Variants of a nanobody against Bartonella cell division protein ZapA

Target, Bartonella ZapA: METVSVTIDGKIYRMACDKGQERHLIALAAQLDQYITHLKKNFGEIGDHRLSVMAGIMIIDEMEEIKRENKKLQQEYDALLRLHNERDRTMGKIMRDTTQRIENLTNQLLKDDQNSPNIQEQEQENFETHASS

Starting nanobody, numbered sequentially: DVQLVESGGGLVQAGGSLRLSCAASGFTFGTRLELWGRQAPGKGREWVSDIFVHTGATYYASSVKGRFTISRDNAKNTLYLQMNNLKPEDTALYYCVKISLPYGILTTVWGQGTQVTVSS

A model of the two together, with the target as the first chain:
């Protein structure tokens, strides 16, 4: 357990923190001090408690907006991912259908060519489809 | 690029009324808090009233409470100050301020002010 001193609106607060968290706590306090100092320039002498409450309300109001924006971004990401997956499935179906048509045509040609001597029993390999990107 | 323009000031007799307006000439992104301040010649700035944009909560300096009313028209994004029962000590340059906190960065926009003069 460590103790750090932070300054907010010219007042010193001694705070306990976990070892290794001193710089983080100092940075958070400095940001709060910046908000309160800017509000003080706009409001003048309205009381230190009121300035802190106003800063807190503004921070929470902004946090709620960021949460809404994050939810919208997540929804847009999910929709794009679904579209991408559907396009991949459609391409896979097209490739399978095309392969089947080629195999059907190949079988028709082999059937039409039955008067030719047997060459050998060999699979007609033509696996040109690469499923990986 | 954003400018705030106050209007509605002028000369009025003690006991009279004026209504101040504050309009933005451009887009004001994410305003959270709006206020009216005033400054008499040779004196420091004095906070008069504020309103939280999201909740509509209002606050007043003790010297104007019961006489002044802050309000907004959300559709026009316009801030108002209705001043009733004006006194000579209300004589000052009145200015509006809009405060936002986009992504945690505090941003303040100031108007140039409109003069209110109250004669006895």
């Amino acid at each position: 357990m460590e103790t750090v001193s932070v300054t907010i609106d010219g007042k010193i607060y001694r705070m306990a923190c976990d070892k290794g968290q001193e710089r983080h706590l100092i940075a958070l306090a400095a940001q709060l001090d910046q908000y309160i100092t800017h509000l003080k320039k706009n409001f003048g002498e309205i009381g230190d408690h009121r300035l802190s409450v106003m800063a807190g309300i503004m921070i929470i109001d902004e946090m709620e907006e960021i949460k809404r924006e994050n939810k919208k971004l997540q929804q847009e990401y999910d929709a794009l991912l679904r579209l991408h997956n559907e396009r991949d499935r459609t391409m896979g179906k097209i490739m399978r259908d095309t392969t089947q048509r080629i195999e059907n045509l190949t079988n028709q040609l082999l059937k039409d060519d039955q008067n030719s001597p047997n060459i050998q029993e060999q699979e007609q390999e033509n696996f040109e489809t690469h499923a990986s990107s | 690029d954003v400018q705030l323009v106050e209007s509605g000031g002028g000369l009025v007799q003690a006991g009279g009324s004026l209504r101040l307006s504050c309009a933005a000439s451009g887009f004001t992104f994410g305003t959270r808090l709006e206020l009216w301040g005033r400054q008499a010649p040779g004196k420091g700035r004095e906070w008069v009233s504020d309103i939280f944009v999201h909740t509509g909560a209002t606050y007043y300096a003790s010297s104007v409470k019961g006489r002044f009313t802050i309000s907004r028209d959300n559709a026009k994004n316009t801030l108002y100050l209705q001043m009733n029962n004006l006194k000579p000590e209300d004589t000052a340059l009145y200015y509006c301020v809009k405060i936002s906190l986009p992504y945690g960065i505090l941003t303040t926009v100031w108007g140039q002010g409109t003069q209110v003069t109250v004669s006895s």

All structures and effects on binding here are a prediction model's presumably reasonable guesses, and none was measured.

The first variant combined Y59E in CDR2 with Y103H in CDR3 and scored below the starting design, which remained the template, the best design so far. The binder's Tyr59 had rested against target Arg50, while its Tyr103 made a backbone hydrogen bond to target Glu62. The variant could not be placed reliably on ZapA, so its contacts are unknown and neither edit can be blamed alone.

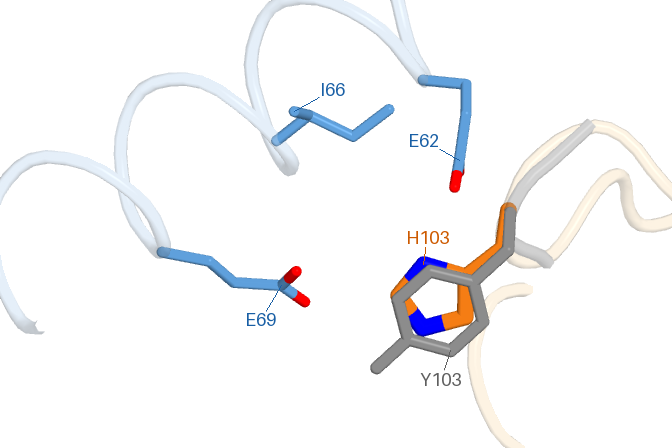
Y103H, with the old side chain gray, the new one orange, and target Glu62, Ile66 and Glu69 blue. Only one of the repeated predictions is pictured each time, with dashes for its possible hydrogen bonds; only those that persist from model to model count as bonds in the text.

L33W in CDR1 with T108S in CDR3 was predicted to improve binding. The new Trp33 met the same target residues as the leucine, Phe43, Met54 and Met58, and its larger ring plausibly covered that hydrophobic patch better. The binder's Ser108 hydrogen-bonded to target Asn42, which the threonine had only grazed. Either edit could account for the gain, and both entered the template.

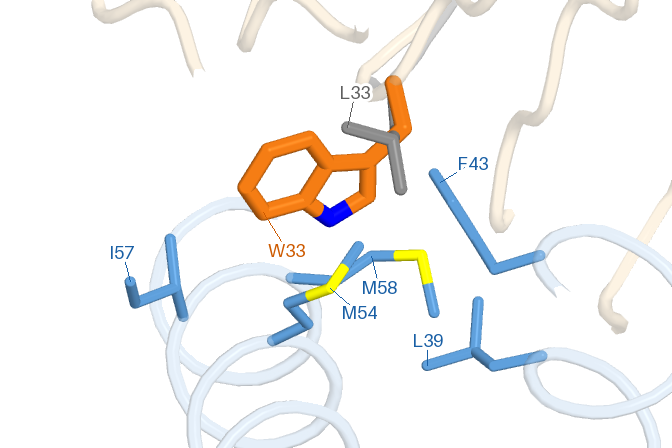
L33W with target Leu39, Phe43, Met54, Ile57 and Met58.

F52W in CDR2 was disfavored by the calculation. The binder's Phe52 had lain against target Ile57 and Asp61, and tryptophan kept those contacts while also reaching Met58. The contacts do not explain the decline, and the template kept phenylalanine.

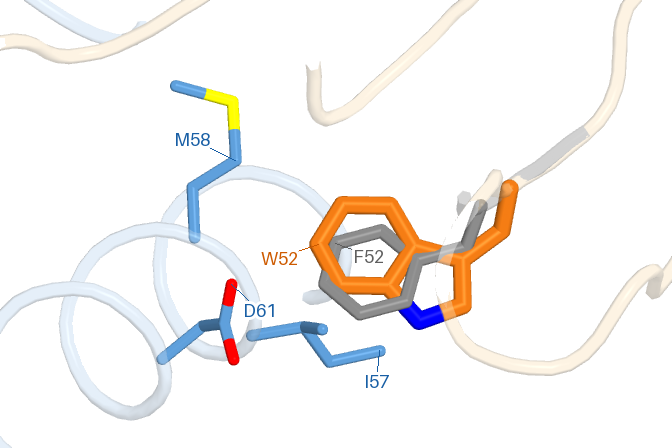
F52W with target Ile57, Met58 and Asp61.

With P102R in CDR3, predicted affinity rose. Arginine, like proline, only brushed target Glu62. Elsewhere, binder Gly104 gained a backbone hydrogen bond to Glu62 and binder Trp33 bonded to the backbone of target Met54, although binder Arg32 lost its salt bridge to Glu62. Removing proline may have let the loop settle differently, and a positive charge may suit this acidic stretch of helix. Arg102 was carried forward.

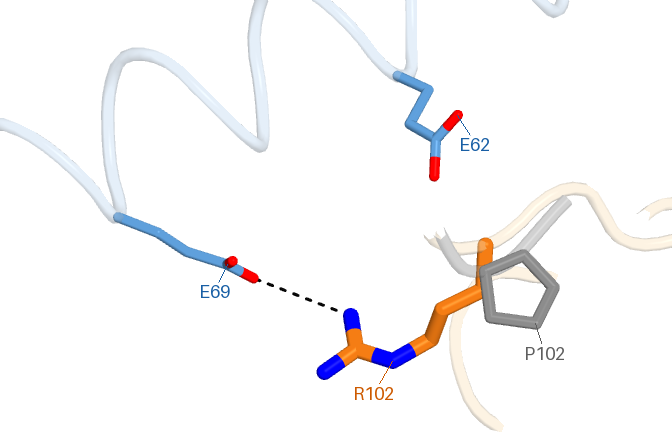
P102R with target Glu62 and Glu69.

L35P in CDR1 scored far below the template. The binder's Leu35 had leaned on target Phe43, and the variant had no dependable modelled position. Proline lacks a backbone NH and fits poorly in beta strands, so it may have disturbed the nanobody's own structure as well as that contact.

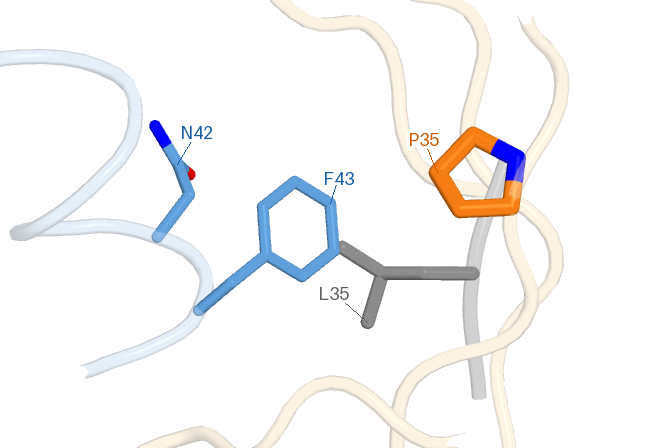
L35P with target Asn42 and Phe43.

G104A in CDR3 left predicted affinity essentially unchanged. Alanine preserved glycine's backbone hydrogen bonds to target Tyr35 and Glu62. Such bonds need no particular side chain, and there was apparently room for a methyl group. A tie did not replace the template, so glycine stayed.

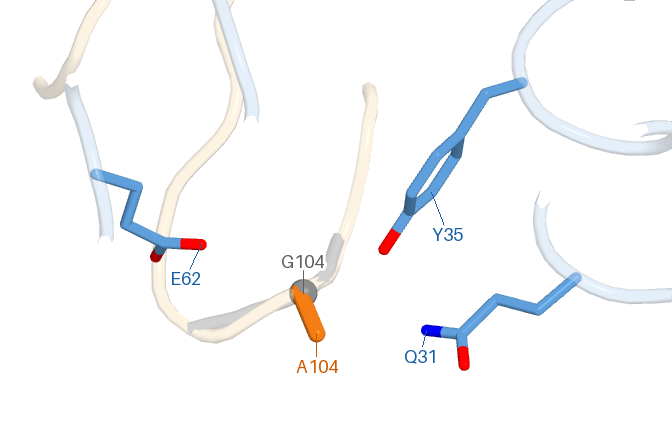
G104A with target Gln31, Tyr35 and Glu62.

L35V in CDR1 plus I99R in CDR3 was strongly disfavored. The binder's Leu35 and Ile99 had both touched target Phe43, with Ile99 also meeting target Leu39 and Asn42. No trustworthy complex emerged for the variant. Forcing a charge into this largely nonpolar area is a plausible cause, but the shorter valine could also have contributed.

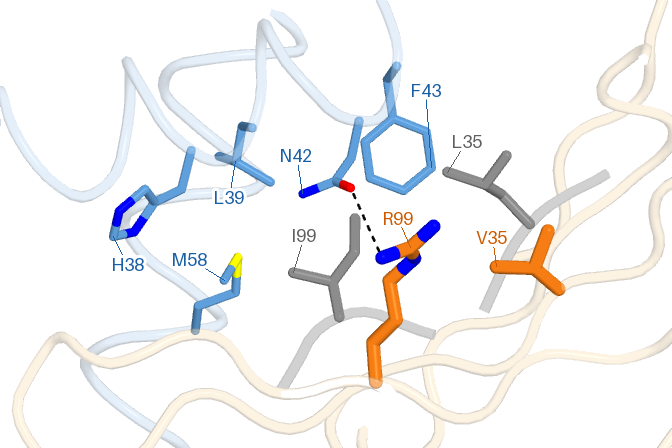
I99R and L35V with target His38, Leu39, Asn42, Phe43 and Met58.

R32G in CDR1 scored about level with the template. In this comparison the binder's Arg32 only skimmed target Met58, and glycine made no consistent contact, while binder Leu35 picked up target Asn42. The arginine stayed, though it seemed to contribute little here despite its salt bridges in the starting design.

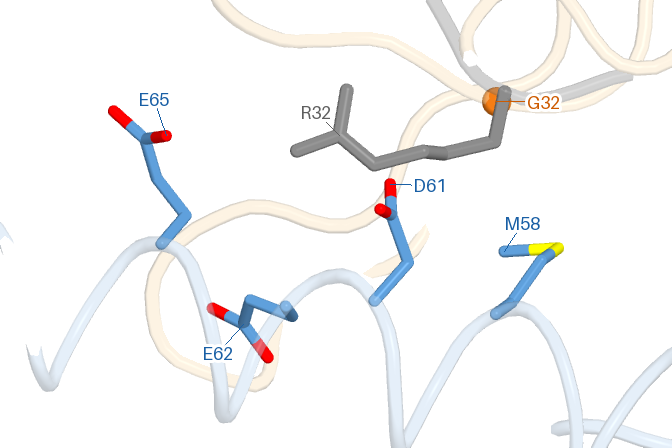
R32G with target Met58, Asp61, Glu62 and Glu65.

S108R in CDR3 was predicted to impair binding. Serine had hydrogen-bonded to target His38 and Asn42, whereas arginine bonded only to the His38 backbone. Binder Ile99 and Trp110 also lost interactions with Asn42, and binder Asp50 lost target Phe43. The long side chain may have crowded this area, and a new salt bridge from binder Arg32 to target Glu65 evidently did not compensate.

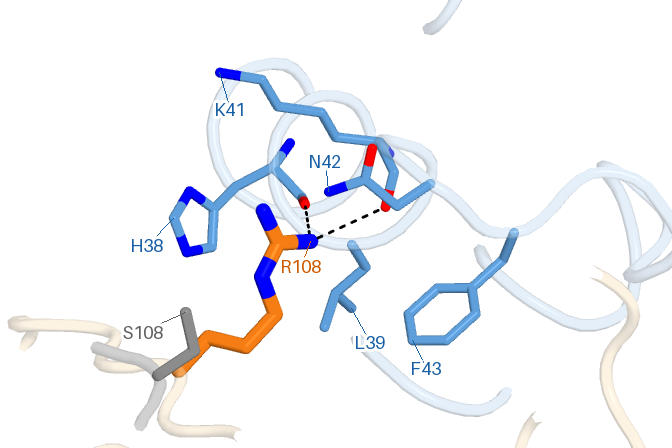
S108R with target His38, Leu39, Lys41, Asn42 and Phe43.

The calculation was indifferent to L35Y in CDR1. Tyrosine retained leucine's contact with target Phe43, and it also touched Asn42 and hydrogen-bonded to its backbone. Binder Arg32 and Arg102 gained salt bridges to target Glu65, but binder Trp33 lost its bond to target Met54 and its contact with Ile57. The gains and losses may have cancelled, and leucine was retained.

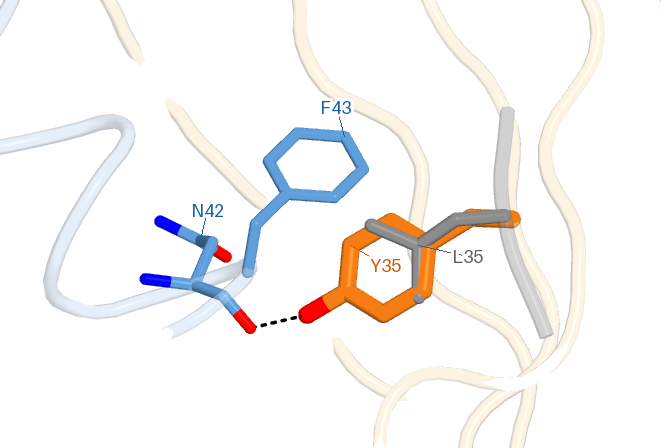
L35Y with target Asn42 and Phe43.

Y103G in CDR3 made no appreciable difference to predicted binding. Removing the side chain gave up a contact with target Ile66 and a hydrogen bond to Glu69, and binder Leu106 lost target Met58. The backbone hydrogen bond to target Glu62 survived, suggesting that the main chain mattered more here than the ring. The template kept tyrosine.

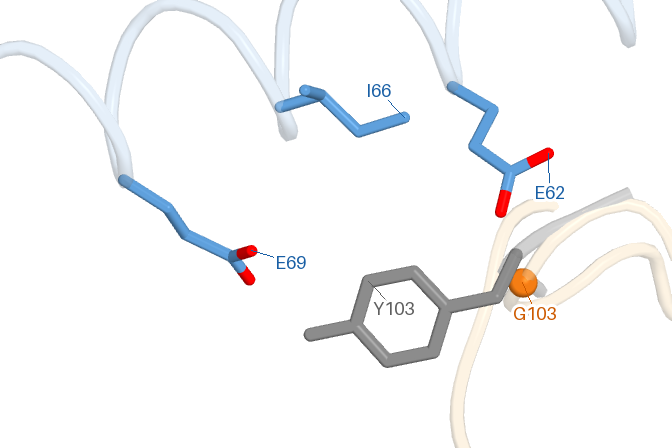
Y103G with target Glu62, Ile66 and Glu69.

With L101K and S108I, both in CDR3, predicted affinity fell sharply. The binder's Leu101 had nestled among target Tyr35, Met58, Ile59 and Glu62, and its Ser108 had bonded to target His38 and Asn42. The variant's placement was too uncertain to read. Lysine would bring charge into a mostly hydrophobic site, and isoleucine would replace a small hydroxyl-bearing group with nonpolar bulk, so either could be responsible.

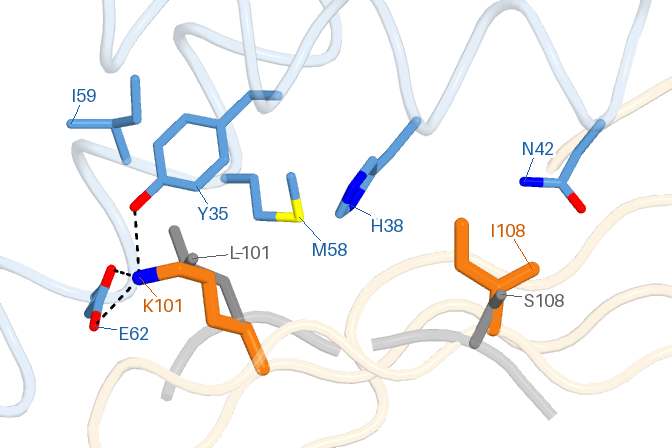
L101K and S108I with target Tyr35, His38, Asn42, Met58, Ile59 and Glu62.

G104I in CDR3 was neither favored nor disfavored. Isoleucine kept the backbone hydrogen bond to target Tyr35 but lost the one to Glu62, and binder Trp33 lost its bond to target Met54. The position apparently tolerated even a branched side chain, though without a benefit that would displace glycine.

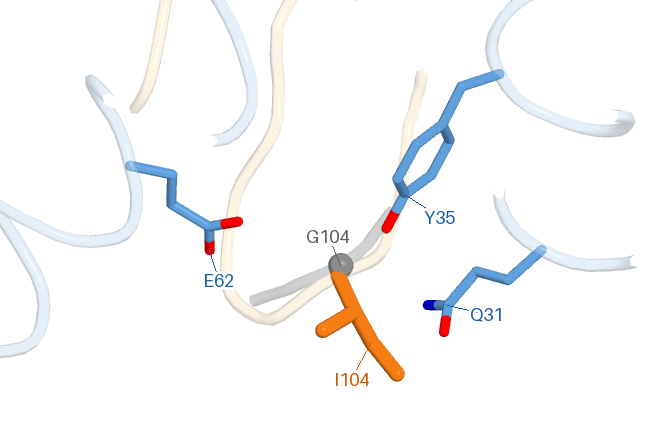
G104I with target Gln31, Tyr35 and Glu62.

D50M in CDR2 scored on a par with the template. Aspartate had touched target Phe43 and formed a salt bridge with Arg50, while methionine kept Phe43 and exchanged the bridge for contact with target Met54. Binder Trp47 also lost Arg50, and binder Arg32, Arg102 and Trp33 changed contacts as they had with L35Y. Hydrophobic contact may have roughly replaced the charge pair, and aspartate stayed.

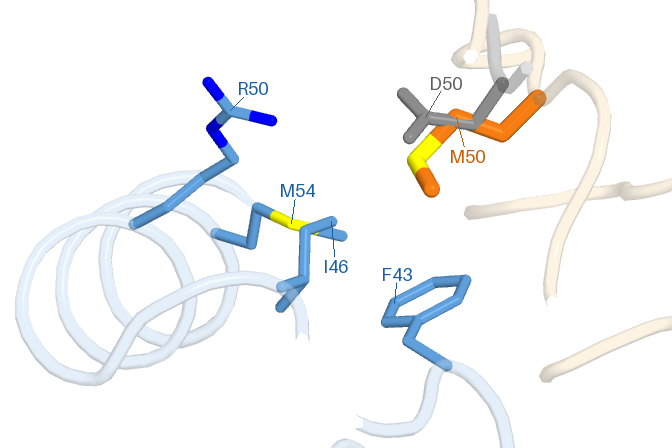
D50M with target Phe43, Ile46, Arg50 and Met54.

H54R in CDR2 with the CDR3 reversion R102P lowered predicted affinity. The binder's His54 had hydrogen-bonded to target Asp61. Arginine there formed salt bridges with Asp61 and Glu65 but came near the target's positively charged Arg68. Position 102 still made only slight contact with target Glu62, and the hydrogen bonds that binder Trp33 and Gly104 had gained with P102R disappeared. The reversion alone could explain the decline, leaving the effect of H54R unresolved.

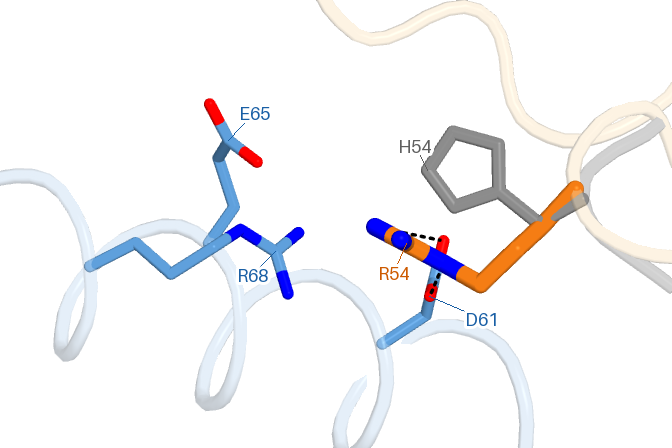
H54R with target Asp61, Glu65 and Arg68.

L101H and G104T in CDR3 together left predicted binding about where it was. Histidine kept leucine's contacts with target Tyr35, Met58 and Glu62, lost Ile59, and added hydrogen bonds to Tyr35 and Glu62. Threonine gave up glycine's backbone bonds to those same residues and only grazed Tyr35. One edit may have offset the other, and neither was adopted.

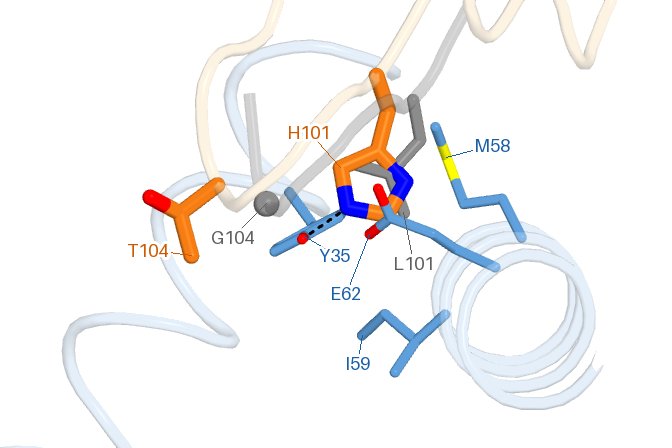
L101H and G104T with target Tyr35, Met58, Ile59 and Glu62.

F52W in CDR2, tried on the template that now carried Arg102, was favored by the calculation. Tryptophan lay against target Ile57 and Asp61, without the Met58 contact phenylalanine had in this template. Binder Arg32 gained contact with target Glu62 and a salt bridge to Glu65. Binder Trp33 reached target Leu39 but lost Ile57 and its bond to Met54, and binder Trp47 lost target Ile46. These mixed changes offer no clear explanation. Only P102R separated this variant from the earlier, disfavored F52W, so the edit's effect seemed to depend on that background. Trp52 was kept.

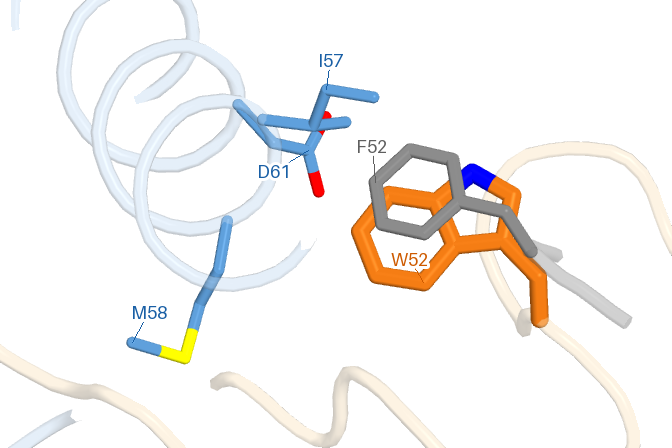
F52W with target Ile57, Met58 and Asp61.

That variant was the best overall, carrying L33W, F52W, P102R and T108S. It scored far above the start, and its interface was modelled with moderate confidence.

Final nanobody: DVQLVESGGGLVQAGGSLRLSCAASGFTFGTRWELWGRQAPGKGREWVSDIWVHTGATYYASSVKGRFTISRDNAKNTLYLQMNNLKPEDTALYYCVKISLRYGILTSVWGQGTQVTVSS

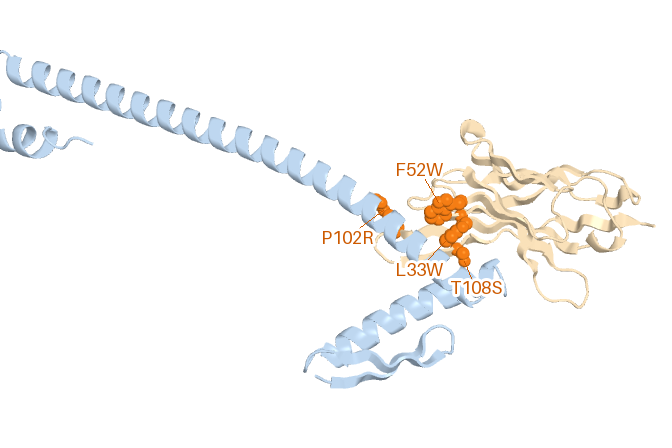
The final complex, with ZapA pale blue, the nanobody pale orange, and side chains that differ from the start as orange spheres.

The predictions favor a binder that covers the hydrophobic face of ZapA's helices, around Tyr35, Leu39, Phe43, Met54, Ile57 and Met58, with nonpolar or aromatic side chains. Binder Trp33, Leu35, Trp47, Ile99, Leu101 and Leu106 filled that role, along with Trp52, which was favored only once Arg102 was present. At the target's acidic edge, from Asp61 to Glu69, the favored design offered Arg102, a hydrogen bond from His54, and the backbone of residues 103 and 104. Near target His38 and Asn42, a small polar residue such as serine appeared to suit binder position 108.

The predictions argue against proline at binder position 35 and arginine at 108. They also caution against positive charges at 99 and 101, although those were tried only in paired edits. Positions 32, 50, 103 and 104 accepted quite different side chains without a predicted gain, and position 35 accepted tyrosine, so an added or lost contact alone was a poor guide to how a variant would score.